User: Which surface of bacterial translation initiation factor IF-1 does this 82-residue minibinder cover?

Target: MELDGEVVEALRNGYFRIALDGGHETLGYTAGKMRRYRIRIFPGDRVKIELSPYDLNRGRIVYRYK

Starting binder: SIDYAAILRRQIRILYREIRRLIARGEGTPAIIRRLERDVAEYSRRLNALIASGRYPVDELQDIAGGLFDAMLALARLRAQQ

Computed backbone of the complex, before any changes:
């Protein structure tokens, strides 16, 4: 399941706090592809995050919008 | 010394391969799926403990998290087959 959200805060452990559209917050980490392309994530960025049905509080950031 | 992150990474890789094999063969019985769901829950708890310890590089923890996420998606696919 893919959702859009906004990065609220970068955390020290390499996770990001993401405010999902619709009001729920989740933690996100960057997908390996984004790290390989050296895509940096900052507070205020709009992102697409991928969630699994087994963990709705931790997701994978797969895209950064312009 | 014992490298708990390396052990977890390997266990998740083995889990992922097993799920992929079960998908390919259509062998995901309810009992097997319940066992695999318990494994995912255990590995998630162990990953959280590694993160909380503060003793591991961020890149290593993120690679392990990505592997576990892939295993979770594969398990969801296996469950959908039944």
């Amino acid at each position: 399941m893919e959702l859009d959200g906004e990065v609220v805060e970068a955390l020290r452990n390499g996770y990001f706090r993401i405010a999902l559209d619709g009001g729920h917050e989740t933690l996100g980490y960057t997908a390996g592809k984004m790290r390989r392309y050296r895509i940096r994530i900052f507070p205020g960025d709009r992102v697409k995050i991928e969630l699994s049905p087994y963990d709705l509080n931790r997701g994978r950031i797969v895209y950064r919008y312009k | 010394s014992i490298d708990y992150a390396a052990i977890l990474r390997r266990q998740i890789r083995i889990l992922y391969r097993e799920i992929r094999r079960l998908i390919a063969r259509g062998e995901g019985t309810p009992a097997i799926i319940r066992r695999l769901e318990r494994d995912v829950a255990e590995y998630s708890r162990r990953l959280n403990a590694l993160i909380a310890s503060g003793r591991y590089p961020v890149d290593e923890l993120q690679d392990i998290a990505g592997g576990l996420f892939d295993a979770m998606l594969a398990l969801a696919r296996l469950r959908a087959q039944q």

Model: Its second and third helices lie across the target's strands and loops, from N13, Y15 and Y29 over to the stretch between E50 and D55. The target's R35, R58 and R60 add positive charge. All structures and binding effects described here are predicted by computation rather than measured in a laboratory.

User: The first step swaps F to I at position 69, where the ring rests against the target's E50, L51, S52 and R60. What happens?

Model: Predicted binding is about the same, so F69 stays. Isoleucine meets the target's Y29, R58 and G59 instead. Binder L73 gains contact with target E50, while binder Q62 loses its hydrogen bond to target R35. The gains may offset the losses.

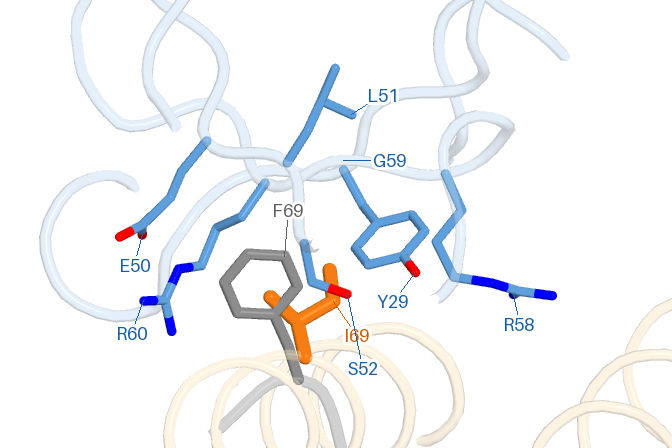
F to I at 69, with the old side chain gray, the new one orange and target residues, including Y29, R58 and R60, blue. These views use one predicted model apiece and draw its polar contacts as dashes; the text counts only contacts that most of the models share.

User: What about V to Q at 58, F to W at 69 and D to S at 70? Binder V58 touches target N13 and G14, and D70 forms a salt bridge with target R60.

Model: This variant is a poorer predicted binder and is dropped. It has no reliable modelled placement, so the missing charge pair is only a possible cause.

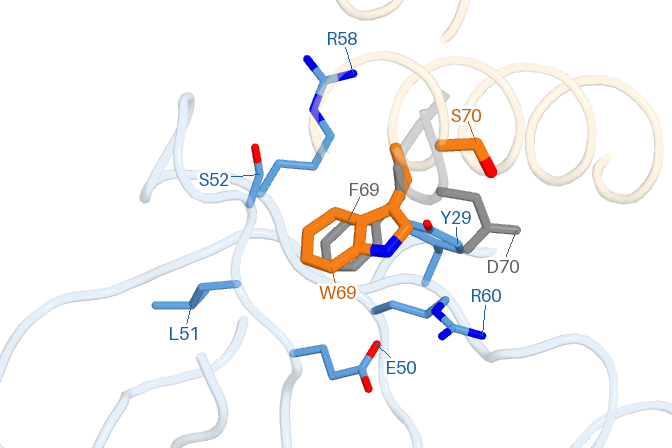
F to W at 69 and D to S at 70, near target Y29, E50 and R60.

User: Next come E to I at 37, A to L at 65 and L to W at 73. The old residues meet the target's Y54, Y29 and S52, respectively.

Model: Together they are expected to reduce affinity and are not kept. The binder's position becomes uncertain, and no single swap can be blamed.

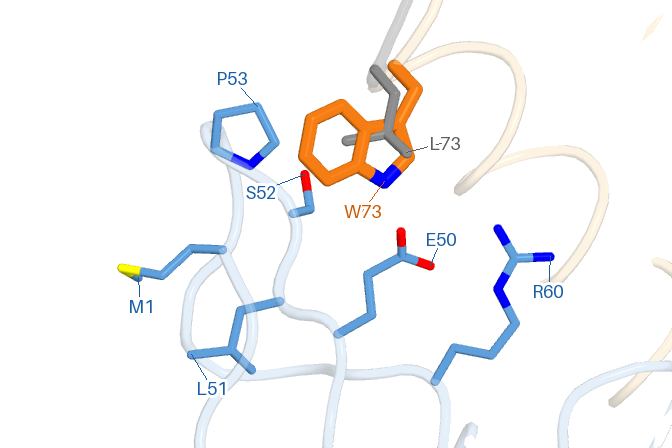
L to W at 73, with target E50, S52 and P53.

User: And F to W at 69 with L to F at 75 and A to S at 76? Binder L75 lies against target Y54, and A76 against target P53.

Model: This set is predicted to bind worse and is discarded. Larger rings might crowd the target's loop, but there is no dependable structure to show it.

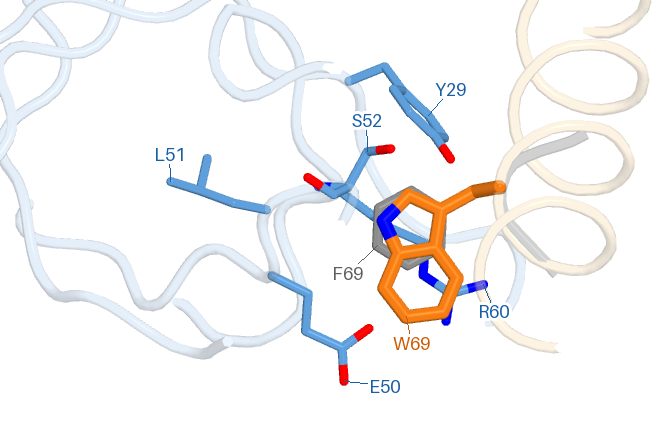
F to W at 69, among target E50, L51, S52 and R60.

User: What does Q to H at position 62 do? The glutamine touches target Y29 and hydrogen-bonds to target R35 and the G14 backbone.

Model: It is expected to enhance affinity, and H62 enters the working design. Histidine keeps the backbone bond, packs against the target's G14, Y29 and R35, and hydrogen-bonds to T30 instead of R35. Its rigid ring probably suits this site by combining a flat packing face with polar nitrogens.

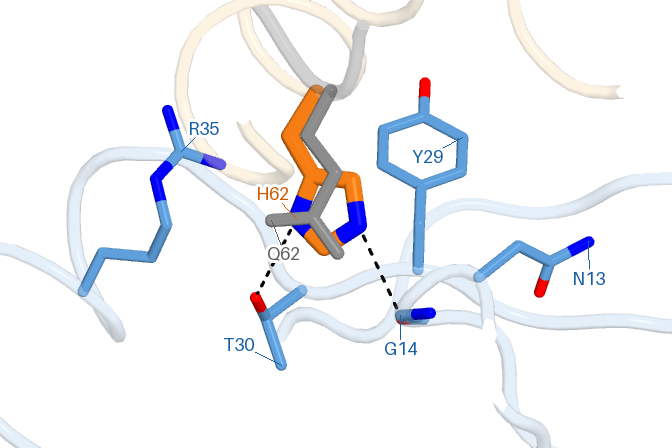
Q to H at 62, with target G14, Y29, T30 and R35.

User: With H62 in place, what about E to Q at position 37? The glutamate leans on target Y54 and hydrogen-bonds to it.

Model: The swap is predicted to impair binding severely, so E37 stays. The new contacts are uncertain, but a charged carboxylate may accept the tyrosine's hydrogen bond better than a similarly sized amide.

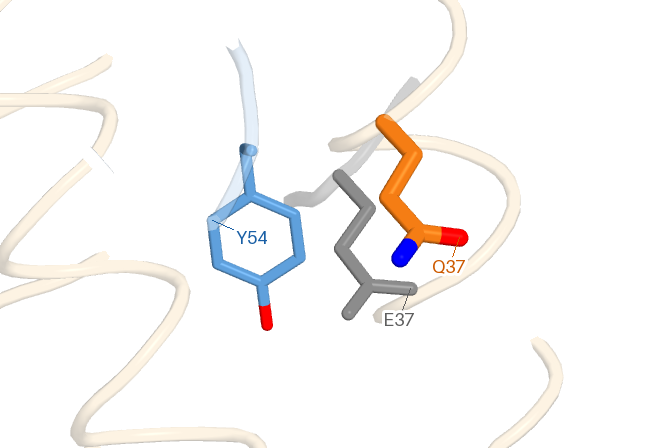
E to Q at 37, beside target Y54.

User: Binder L75 also touches that tyrosine. How does L to Y at position 75 fare?

Model: It gives a far poorer predicted binder with no clear placement, and leucine remains. A bulky, rigid ring may not fit beside target Y54.

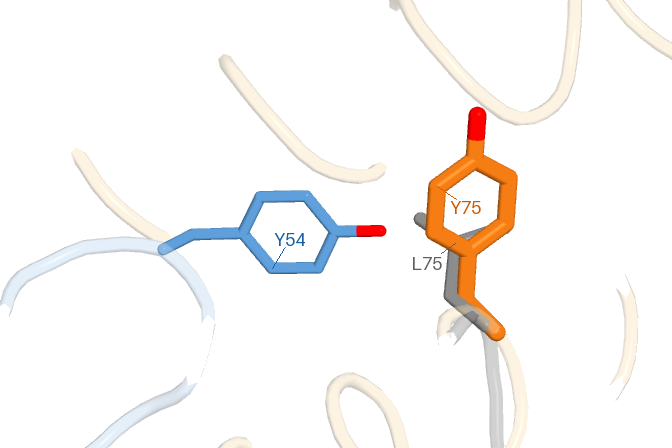
L to Y at 75, beside target Y54.

User: Suppose the step is F to V at position 69, replacing the ring that covers target E50 through S52 and R60.

Model: Predicted binding is much worse, so the swap is rejected. No trustworthy arrangement emerges. Since isoleucine is tolerated in the starting design, valine may be just too small to fill the space.

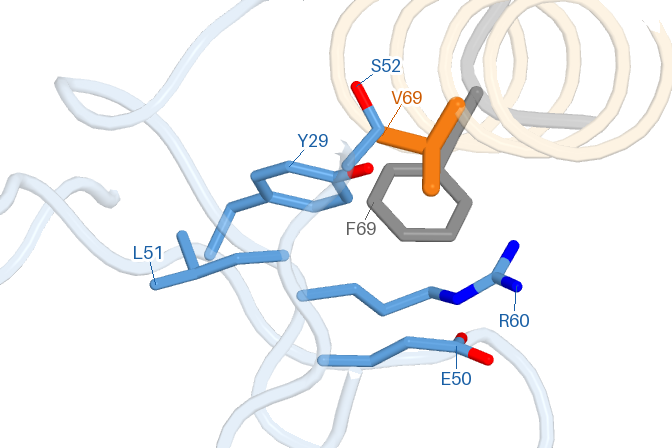
F to V at 69, with target Y29, E50, S52 and R60.

User: What of E to N at 37, A to K at 65 and L to Y at 73, which face the target's Y54, Y29 and S52?

Model: They are expected to reduce affinity sharply and are left behind. The complex is poorly defined. Losing the binder's glutamate could be enough, though the other swaps may contribute.

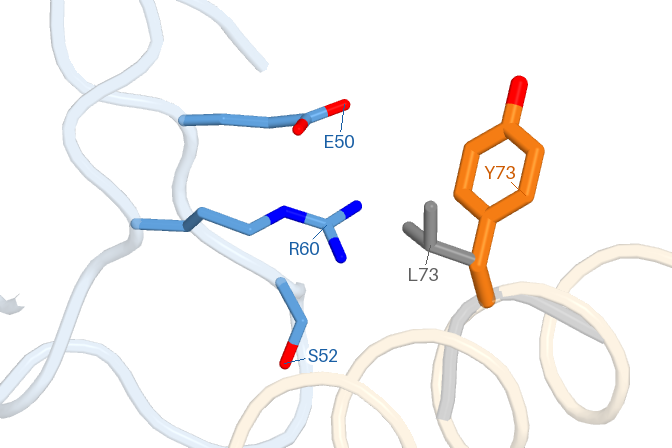
L to Y at 73, overlaid on the earlier design's pose, with target E50, S52 and R60.

User: How about S to Y at 44, I to D at 51 and H to E at 62? Binder S44 hydrogen-bonds to target R58, I51 touches target N13 and Y15, and H62 bonds to target G14 and T30.

Model: The combination is predicted to bind far worse and is not adopted. Its geometry is unresolved, so removal of the histidine ring is only a suspect.

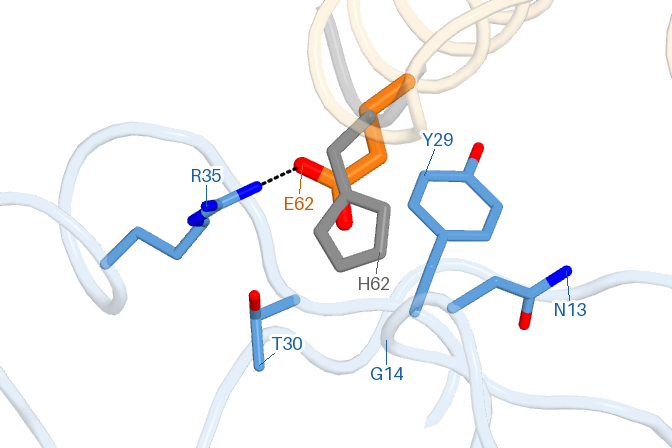
H to E at 62, with target G14, Y29, T30 and R35.

User: And L to M at position 73, where leucine contacts target S52?

Model: Expected affinity hardly changes, and the working design keeps leucine. Methionine touches the same serine, and binder H62 gains a hydrogen bond to the target's T30 backbone. Either nonpolar chain seems adequate.

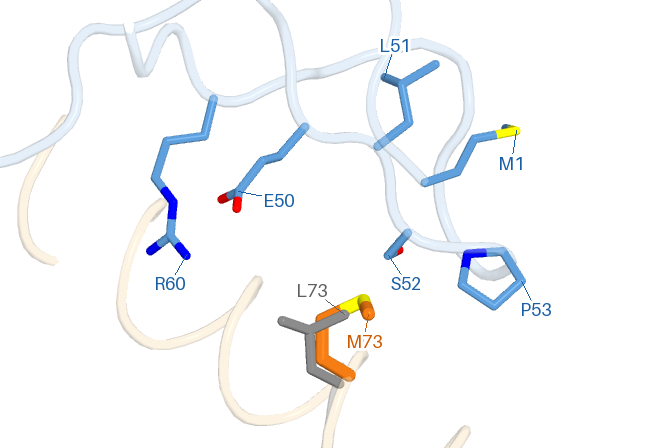
L to M at 73, near target E50, S52 and P53.

User: What follows from F to E at position 69, where the ring sits against target E50 and R60?

Model: This is predicted to impair binding greatly, so it is set aside. No credible pose is available, but glutamate gives up the ring's packing surface and may be repelled by target E50 despite the nearby arginine.

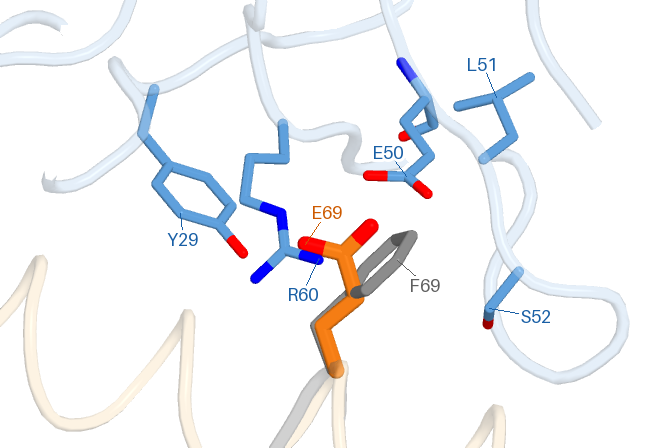
F to E at 69, superimposed on the earlier design's pose, with target E50, S52 and R60.

User: Does L to M at position 75 matter, given the leucine's contact with target Y54?

Model: The variant is predicted to bind about equally well, and L75 is retained. Methionine preserves the contact, which suggests that a flexible nonpolar chain fits where aromatic rings struggle.

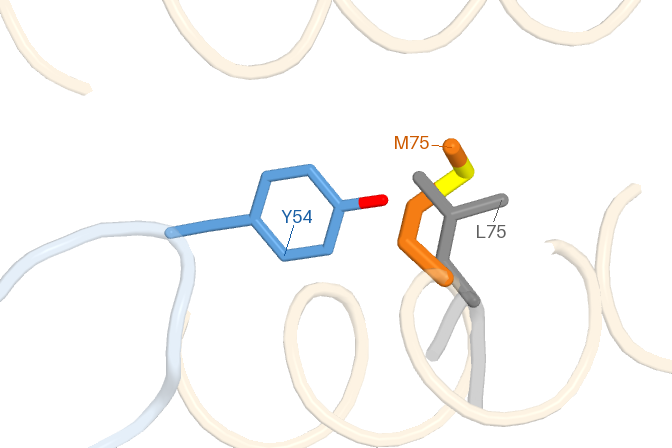
L to M at 75, next to target Y54.

User: Binder D63 makes a salt bridge with target R35. What about D to Q at position 63?

Model: Predicted affinity is essentially unchanged, and aspartate stays. Glutamine only grazes the arginine, so this bridge appears to add little, perhaps because water competes for the charges.

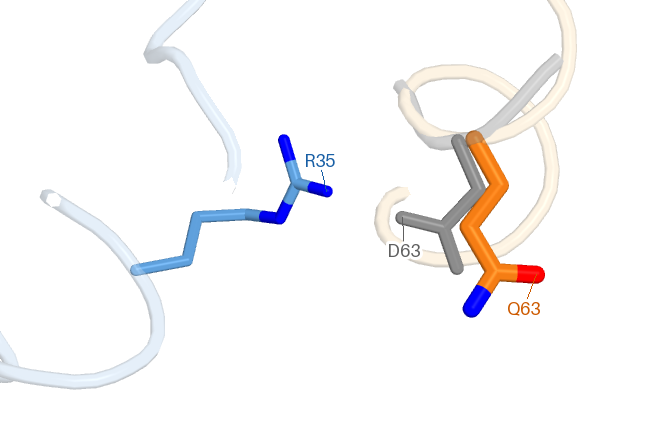
D to Q at 63, beside target R35.

User: Consider E to Y at 37, I to M at 51 and H to W at 62. Their present target partners include Y54, Y15 and T30, respectively.

Model: The result is a much poorer predicted binder and goes no further. Its contacts cannot be assigned. The lost carboxylate and the bulk of tryptophan are both plausible causes.

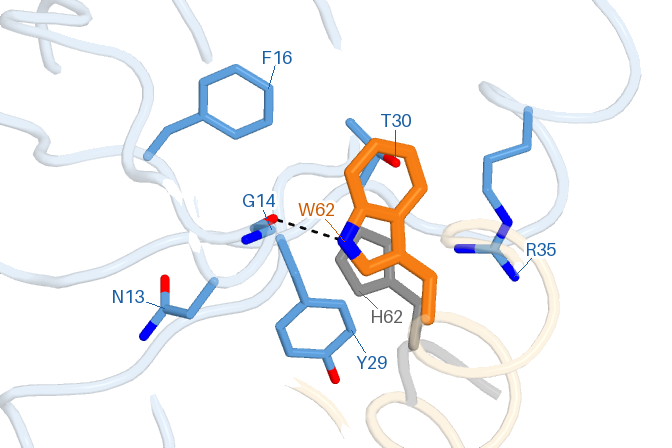
H to W at 62, with target G14, F16, Y29 and T30.

User: What about E to D at 37, V to L at 58 and A to P at 65? The glutamate bonds to target Y54, the valine touches target N13 and G14, and the alanine's backbone bonds to target Y29.

Model: These swaps are expected to reduce affinity heavily, and the working design stands. The bound arrangement is unclear. Proline may distort the third helix, and aspartate may fall short of target Y54.

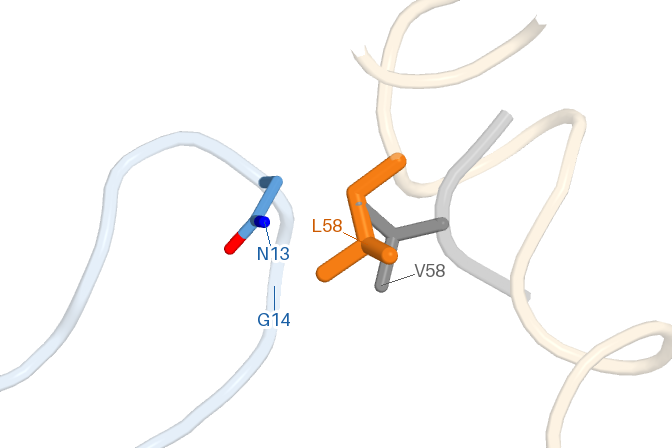
V to L at 58, near target N13 and G14.

User: How about I to E at 51, F to H at 69 and R to K at 79? Binder I51 touches target N13 and Y15, F69 covers target E50 through S52 and R60, and R79 just brushes target Y54.

Model: This step is predicted to improve binding greatly, and all three swaps join the working design. Binder E51 forms a salt bridge with target R58 and hydrogen-bonds to target Y15 and, through its own backbone, N13. H69 keeps the old ring's partners, and K79 remains peripheral.

Elsewhere, binder L47, L61 and H62 gain packing against target R58, N13 and Y15, respectively, while binder S44 loses its bond to R58. The glutamate's network is a likely contributor, but no variant isolates it.

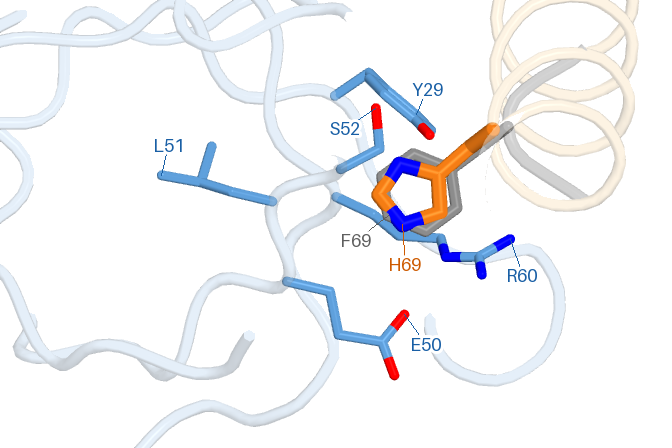
F to H at 69, with target E50, L51, S52 and R60.

User: And H to N at position 62? The histidine now lies against target G14, Y15 and Y29 and hydrogen-bonds to target N13 and T30.

Model: The variant is predicted to bind far worse, so H62 stays. Asparagine keeps only the contact with target Y29 and a bond to the T30 backbone. Binder E51 and L61 lose their links to target N13, and D63 loses its bridge to target R35. New hydrogen bonds from binder S44 to target R58 and binder H69 to target E50 apparently cannot compensate. The ring at 62 probably helps seat this whole region.

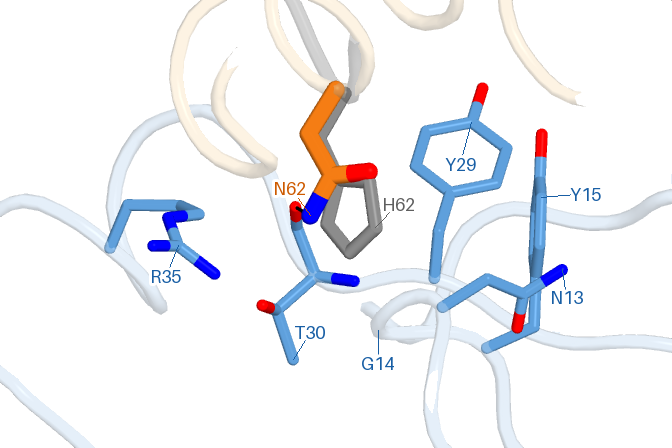
H to N at 62, with target N13, Y15, Y29 and T30.

User: Which design is best overall?

Model: The one carrying I to E at 51, Q to H at 62, F to H at 69 and R to K at 79. It is a far better predicted binder than the start, with a confidently modelled interface.

Final binder: SIDYAAILRRQIRILYREIRRLIARGEGTPAIIRRLERDVAEYSRRLNALEASGRYPVDELHDIAGGLHDAMLALARLKAQQ

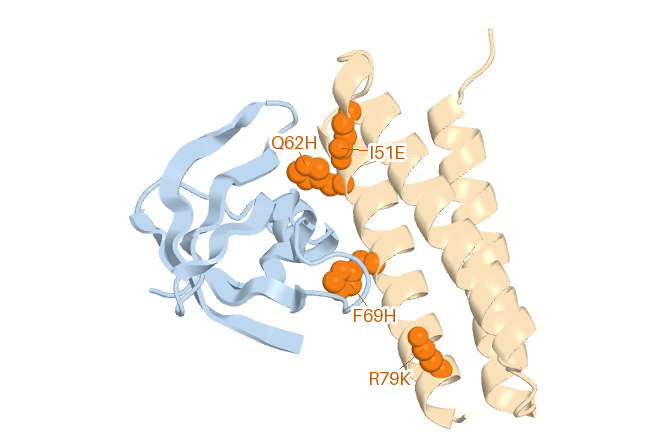
The whole final complex, with the target pale blue, the binder pale orange and side chains that differ from the start as orange spheres.

User: What does this target want from a binder?

Model: The predictions favor histidine at 62, packing and hydrogen-bonding between the target's N13 loop, Y29 and T30. Around target Y54, they favor glutamate at 37 and leucine or methionine at 75. Position 69 seems to need moderate bulk: phenylalanine, isoleucine in the starting design, or histidine in the final combination. That combination also places glutamate at 51, facing target Y15 and R58. Position 73 accepts leucine or methionine, and the charge at 63 looks dispensable.

The predictions argue against glutamine at 37, asparagine at 62, valine or glutamate at 69 and tyrosine at 75. Tryptophan at 62, 69 or 73 and proline at 65 also look unfavorable, though that evidence comes only from combined swaps.